Nanobody variants against 7,8-dihydroneopterin aldolase

The target is 7,8-dihydroneopterin aldolase from Actinomycetes, with this sequence: MDKIILTGISAVGFHGVHDFERKNGQSFSVDVEIGLDLSKAGKNDELNQTIDYSLVVGMVINILTGPPVNLIEKVAELISEDILKNFMQAKSVSVVIHKPEAPVGAQILDVAVRIERVR

The starting nanobody, numbered sequentially along its chain: QVQLQESGGGLVEAGGSLRLSCLGSGLITRYDAVGWFRQAPGKEREFVASIDRNGLYTNYADSVKGRFTISRDNAKNTVYLQMSSLKPEDTAVYYCAGIGGRRGAVWGQGTQVTVSS

Predicted structure:
């Protein structure tokens, strides 16, 4: 299945269970893959036959900078739900959210969650 | 050096209205979003509302939906919080936050809102 791939969509957010996360914020990044048939858009050069990826970026940033939630799993779920709700052409969505500053009590390079949802 | 300045707080009777303003010394369009947060005495700072750079997305805490409206005027470099049907539990220091652009958030100094019964 063809895919639109967006890598490293980044913003500051307040998601997390700890008070200092809710007060200070931290950087999150998101990778999105959207499954759809791109053959018609590629043949015809028509925007309405694909998904405008600039709108997807805006949607992701809005969720990252928006109301805090506890779990990055929930952030990923909100992103996937919004993509499938707003872009009927999307057949599937894969979301990876990265929380490299997660307070896990050890030296670690990244904490990430990947979810996949299909229509 | 203050980058965001809140104004418009004060004392108001329950059921009343106030409009808060957040004026940036630099362009507020540099942030991905501007938000309002509040902190009552002895409580954690909580999210109230946010608006994205272009005004396409607005978000509200459940406790204020239908009563508060966030807006922005980029020509005046200002974000507003219109508060209506105010309740004593809305009493707090209200902070404006510039979200994005740099690590963490940029906070204003806060403006007190006191709602009396």

All structures and binding outcomes here are computed predictions, not measurements.

1. What happens when the nanobody's CDR3 has leucine in place of Ile99 and alanine in place of Gly101? Result: The pair is predicted to be neutral, so the starting design stays. Leu99 meets the same target residues as isoleucine: Val12, Phe14 and Thr65. Where glycine had no lasting contact, Ala101 rests against the target's Ser10 and hydrogen-bonds through its backbone to Ser27. Nanobody Arg45, Ser50 and Asn59 also gain hydrogen bonds to the target backbone. The contacts do not explain why these additions bring no net gain.

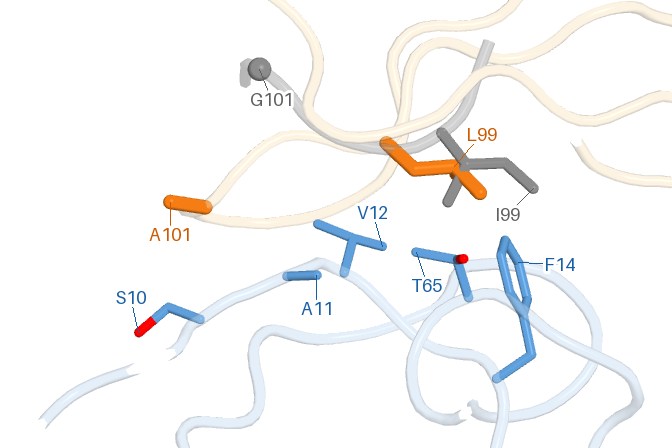
Leu99 and Ala101 near target Ser10, Ala11, Val12, Phe14 and Thr65, with old side chains gray, new ones orange and target residues blue. Here and below, any dashes link polar atoms that lie close in one sampled model; some don't hold up in repeat predictions, and the text doesn't count them.

2. How does the nanobody fare with serine in place of Tyr57, in CDR2? Result: This mutation is expected to reduce affinity sharply. Tyrosine lies across Gly58, Met59 and Asn62 on a target helix, whereas the serine variant has no reliably modelled binding position. Glycine leaves an open patch on a helix that a large side chain can cover, and serine is probably too small and polar to do so.

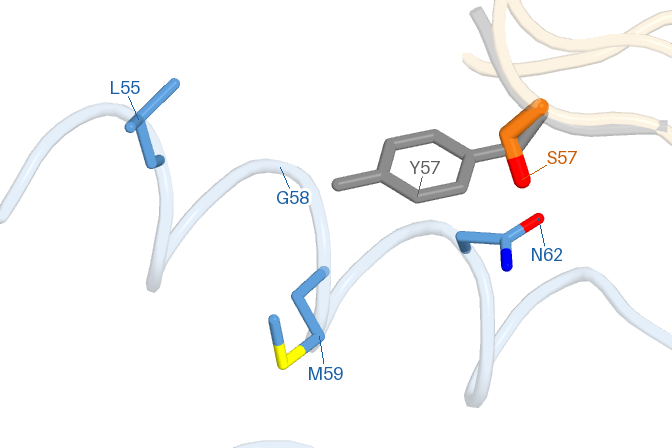
Ser57, overlaid on the earlier design's pose, beside target Leu55, Gly58, Met59 and Asn62.

3. What about tyrosine in place of Ala33, in CDR1, with methionine in place of Tyr57? Result: The variant is predicted to be strongly deleterious, and its placement on the target is uncertain. Ala33 only grazes the target's Thr65, and a ring may not fit there. Flexible methionine may also cover the helix less well than tyrosine. Either mutation could be responsible.

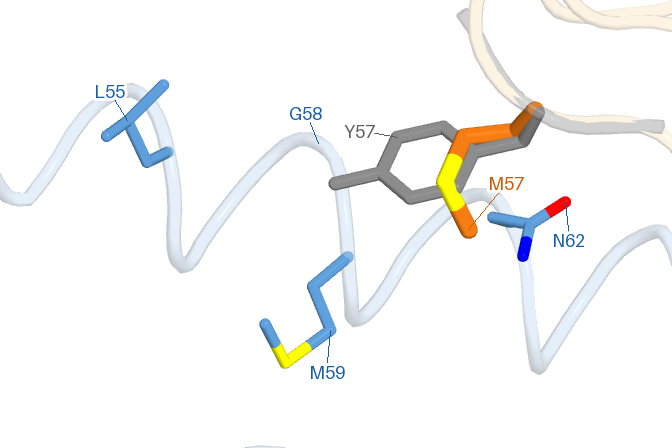
Met57, overlaid on the earlier design's pose, beside target Leu55, Gly58, Met59 and Asn62.

4. What is the effect of tyrosine in place of Asn59, in CDR2? Result: A large drop in affinity is expected. The nanobody's asparagine hydrogen-bonds to the target's Asn62 and sits against Pro67, where the helix gives way to a loop. With tyrosine, no convincing complex emerges, which suggests that this corner needs a compact, polar side chain.

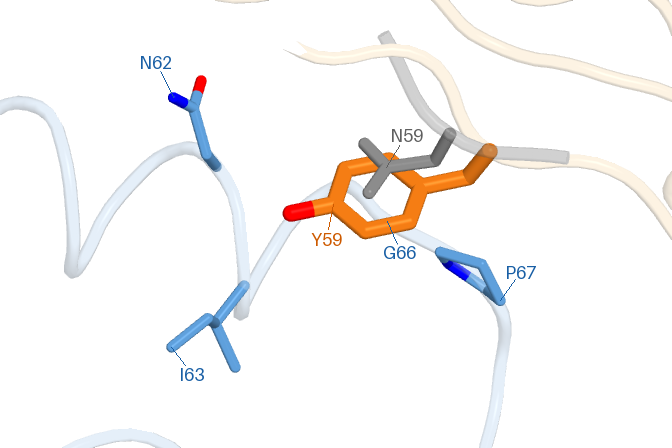
Tyr59 near target Asn62, Ile63, Gly66 and Pro67.

5. And tyrosine in place of Asn59 together with phenylalanine in place of Gly104, in CDR3? Result: This too is predicted to be highly deleterious. Gly104 lightly brushes the target's Val12 and Asn24, but the variant cannot be positioned well enough to show what a ring does there. Tyr59 alone gives a similar outcome, so little can be learned about Phe104.

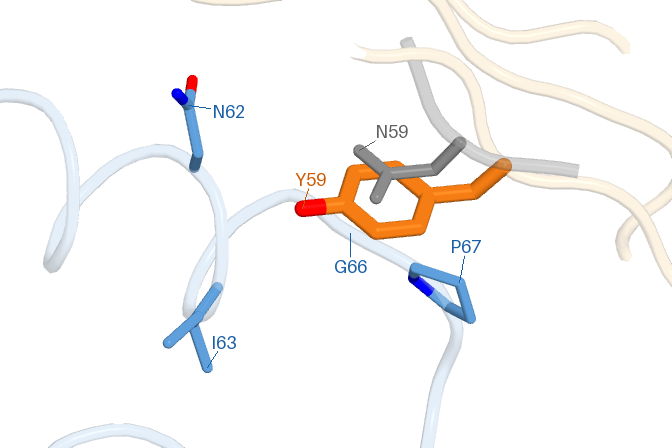
The Tyr59 mutation with target Asn62, Ile63, Gly66 and Pro67.

6. How do phenylalanine in place of Tyr57 and leucine in place of Gly104 perform? Result: Together they are expected to reduce affinity. Phe57 still covers the target's Gly58, Met59 and Asn62, and Leu104 makes fuller contact with Asn24 than glycine did. The contacts offer no clear cause. The missing hydroxyl or a less flexible CDR3 might contribute.

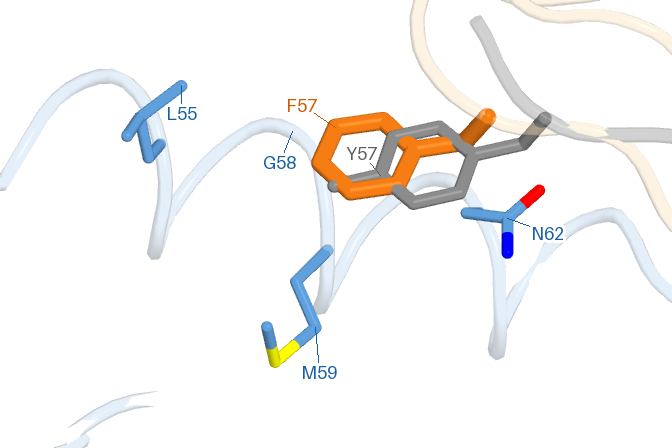
Phe57 alongside target Leu55, Gly58, Met59 and Asn62.

7. What follows from tyrosine in place of Asn59 and alanine in place of Ile99? Result: The combination is predicted to be severely deleterious, with no dependable binding arrangement. Alanine is too short to be likely to span the target's Val12, Phe14 and Thr65 as isoleucine does. However, Tyr59 is enough to account for the outcome, leaving the cost of Ala99 unknown.

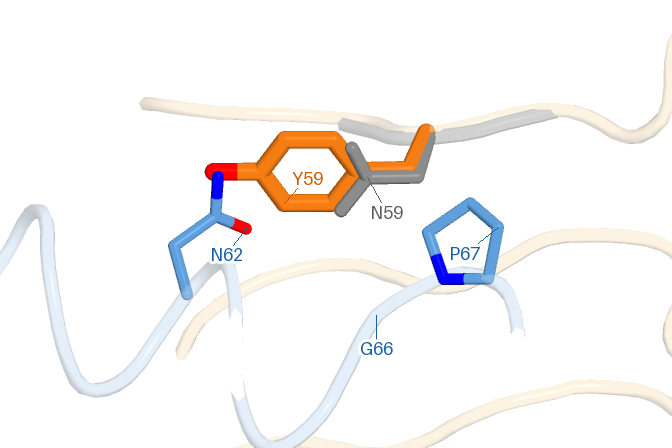
Tyr59, superimposed on the earlier design's pose, near target Asn62, Gly66 and Pro67.

8. What if the nanobody has leucine in place of both Asn59 and Ile99? Result: The variant is expected to reduce affinity greatly, and where it would sit is unclear. Leu99 kept isoleucine's contacts in variant 1, so suspicion falls on Leu59. Leucine is close to asparagine in size but cannot hydrogen-bond to the target's Asn62, hinting that polarity matters here as well as bulk.

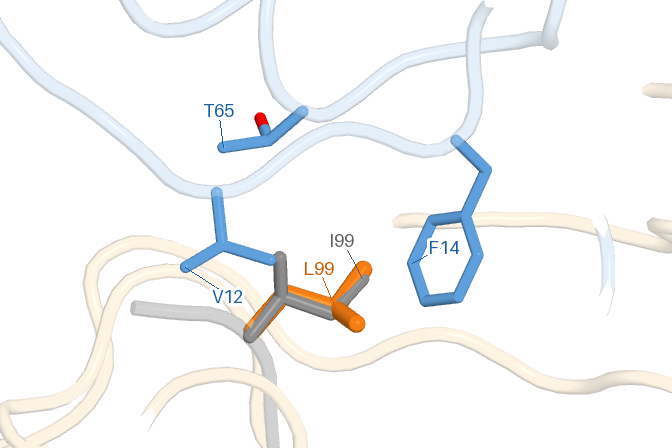
Leu99, superimposed on the earlier design's pose, near target Val12, Phe14 and Thr65.

9. How does the design respond to serine in place of both Asp32, in CDR1, and Gly100, in CDR3? Result: These mutations are predicted to be strongly deleterious, leaving no trustworthy model of the complex. Asp32 leans on the target's Ile61, while Gly100 just reaches Val12 on a target strand. A shorter residue 32 may lose its contact, or a side chain at 100 may crowd the strand; this variant cannot separate the two.

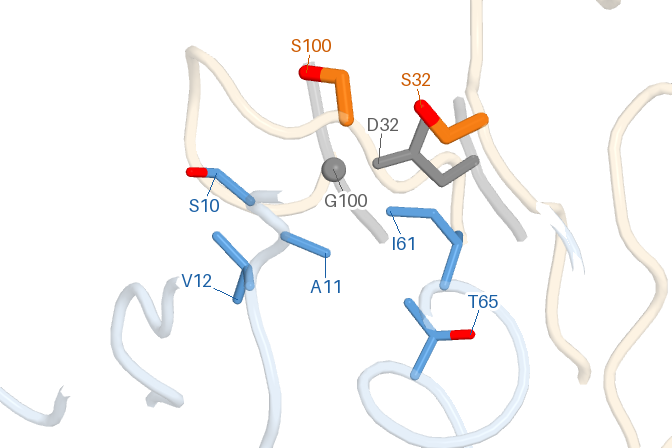
Ser32 and Ser100 with target Ser10, Ala11, Val12, Ile61 and Thr65.

10. What comes of threonine in place of both Ser50 and Tyr57, in CDR2? Result: Expect a steep reduction in affinity. Ser50 has only slight contact with the target's Thr65 and Gly66, and the variant's own contacts cannot be modelled reliably. By analogy with Ser57, the likelier cause is a small polar residue replacing the ring over the target helix.

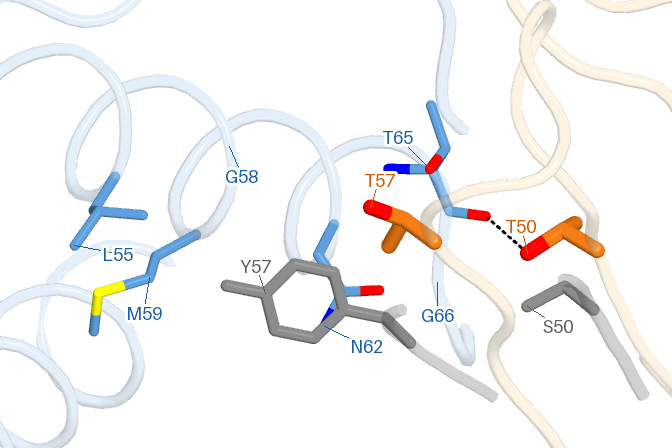
Thr57 and Thr50 with target Leu55, Gly58, Met59, Asn62, Thr65 and Gly66.

11. What do glutamate in place of Asp32 and alanine in place of Gly101 do? Result: They are expected to enhance affinity, and this variant becomes the best design so far. Glu32 keeps the contact with the target's Ile61. Ala101 again meets Ser10 and forms a backbone hydrogen bond to Ser27, while the nanobody's framework Arg45 gains a hydrogen bond to the backbone of target Lys23. Glutamate's extra methylene may suit nonpolar Ile61, and alanine may steady CDR3, but neither mutation is tested alone.

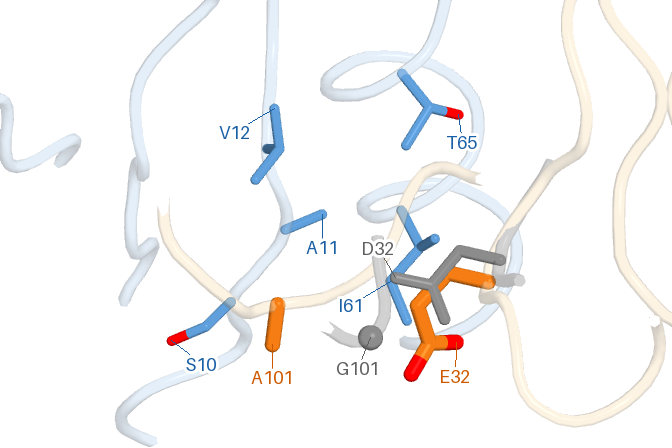
Glu32 and Ala101 with target Ser10, Ala11, Val12, Ile61 and Thr65.

12. With Glu32 and Ala101 carried forward, what about methionine in place of Tyr57 and tyrosine in place of Asn59? Result: Relative to the best design so far, this is predicted to be highly deleterious, and the nanobody finds no well-defined position. Both original residues touch the target's Asn62, so the variant alters two neighbouring contacts at once. The earlier Tyr59 outcomes suggest that this mutation would be enough.

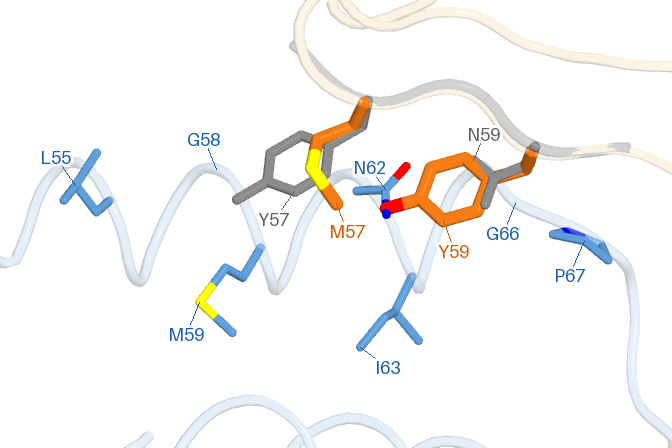
Tyr59 and Met57, overlaid on the earlier design's pose, with target Leu55, Gly58, Met59, Asn62, Ile63, Gly66 and Pro67.

13. How does a variant with proline in place of Glu32 and lysine in place of Arg103, in CDR3, compare? Result: It is expected to reduce affinity. Pro32 scarcely reaches the target's Ile61, which glutamate rested against. Arg103 forms a salt bridge with the target's Glu101, whereas lysine, despite its matching charge, loses that partner and merely skims Val12. Either loss could explain the decline.

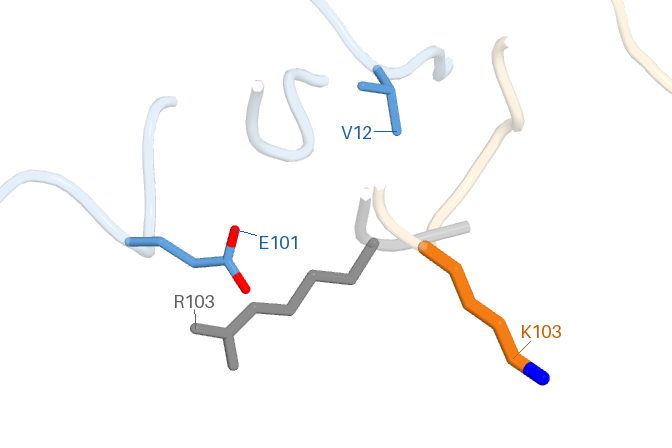
Lys103 with target Val12 and Glu101.

14. What is the outcome with valine in place of Ser50 and threonine in place of Arg102, in CDR3? Result: The pair is predicted to be beneficial, making this the best design so far. Val50 turns serine's glancing touch into firm contact with the target's Thr65, whose methyl group suits a nonpolar neighbour. Thr102 stays peripheral, brushing Val12 as arginine did, and now Ser27. Nanobody Tyr57 also gains a hydrogen bond to the backbone of target Leu55. Valine is a plausible source of the gain, though it is not isolated.

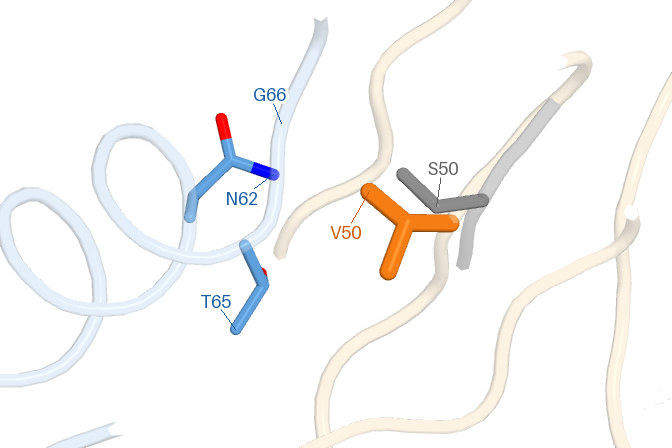
Val50 near target Asn62, Thr65 and Gly66.

15. With Val50 and Thr102 also retained, what happens with leucine in place of Tyr57 and serine in place of Thr58, both in CDR2? Result: The predicted effect is neutral, and the best design so far is unchanged. Leu57 gives up the hydrogen bond to the target's Leu55 but still covers Gly58, Met59 and Asn62. Ser58, like threonine, only grazes Asn62. In this setting, a sizeable nonpolar side chain apparently serves at 57 without a ring or hydroxyl.

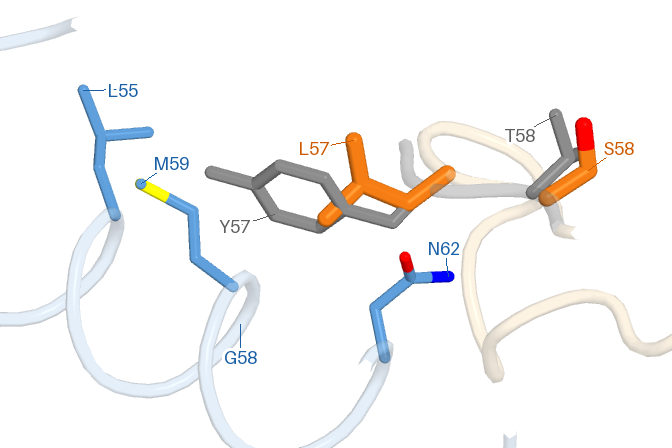
Leu57 and Ser58 beside target Leu55, Gly58, Met59 and Asn62.

16. What about histidine in place of Asn59 and aspartate in place of Ile99? Result: These mutations are expected to reduce affinity drastically, and no credible bound structure is obtained. Histidine is polar, but its ring may be too bulky beside the target's Asn62 and Pro67. Aspartate brings a charge to where isoleucine nestles against Val12 and Thr65, and burying it would be costly. Both may contribute.

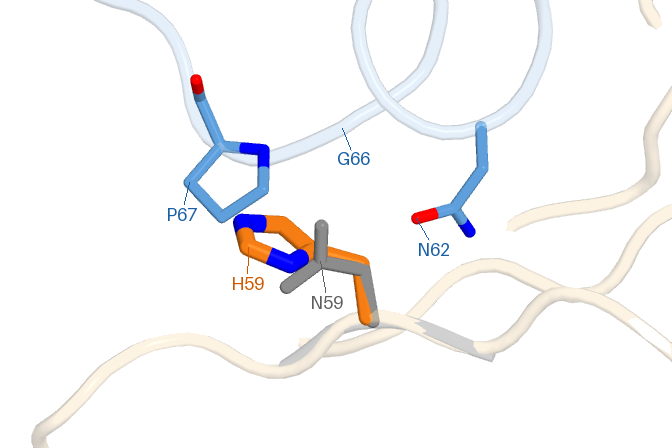
His59, superimposed on the earlier design's pose, near target Asn62, Gly66 and Pro67.

17. What is the effect of isoleucine in place of Asp52, in CDR2? Result: This mutation is predicted to be beneficial and is kept. Aspartate has no persistent target contact, while isoleucine settles against Gly58, Ile61 and Asn62 on the target helix. Replacing an unpaired charge with nonpolar contact probably explains the gain. It comes even though nanobody Asn59 loses its hydrogen bond to Asn62, so that bond alone is unlikely to explain the sensitivity of position 59.

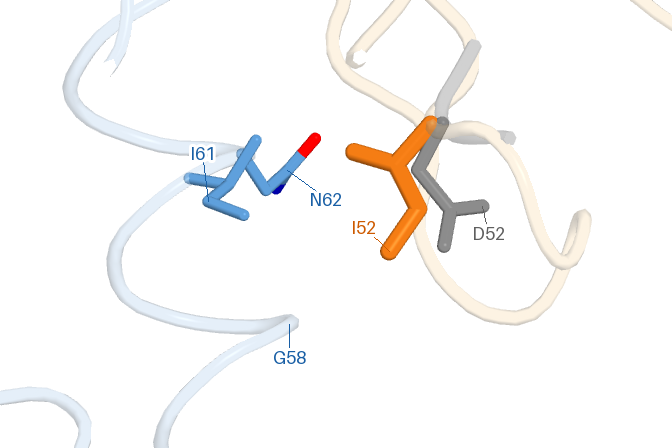
Ile52 beside target Gly58, Ile61 and Asn62.

The best design overall is variant 17, which carries Glu32, Val50, Ile52, Ala101 and Thr102. It has a confidently modelled interface and is expected to bind far better than the starting nanobody. Its sequence is: QVQLQESGGGLVEAGGSLRLSCLGSGLITRYEAVGWFRQAPGKEREFVAVIIRNGLYTNYADSVKGRFTISRDNAKNTVYLQMSSLKPEDTAVYYCAGIGATRGAVWGQGTQVTVSS

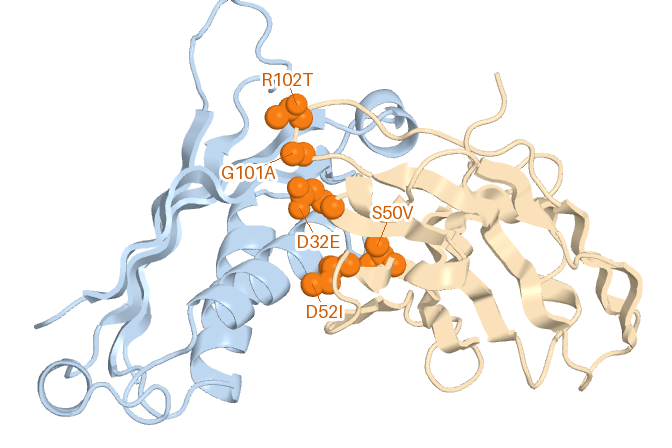
The final complex, with the target pale blue, the nanobody pale orange and side chains that differ from the start as orange spheres.

For this target, the predictions favor nonpolar coverage of the helix face from Gly58 to Thr65. On the nanobody, that means isoleucine at 52, valine at 50 and tyrosine or leucine at 57, with Glu32 reaching the target's Ile61 and a small Ala33 beside Thr65. Position 59 is best left as compact, polar asparagine, next to the target's Gly66 and Pro67.

In CDR3, they favor a branched nonpolar residue at 99 and small residues at 100 and 101, whose backbones hydrogen-bond to the target strand at Val12 and Ala11. The nanobody's framework, never varied here, completes the interface: Phe37 and Trp107 meet the target's Phe14, Phe47 covers Gly66 to Pro68, and Arg45 bonds to the backbone of Lys23.

The clearest things to avoid are a small polar residue at nanobody position 57 and a ring at 59. On evidence from paired mutations only, the predictions also disfavor leucine at 59, a charge at 99, serine or proline at 32 and lysine at 103.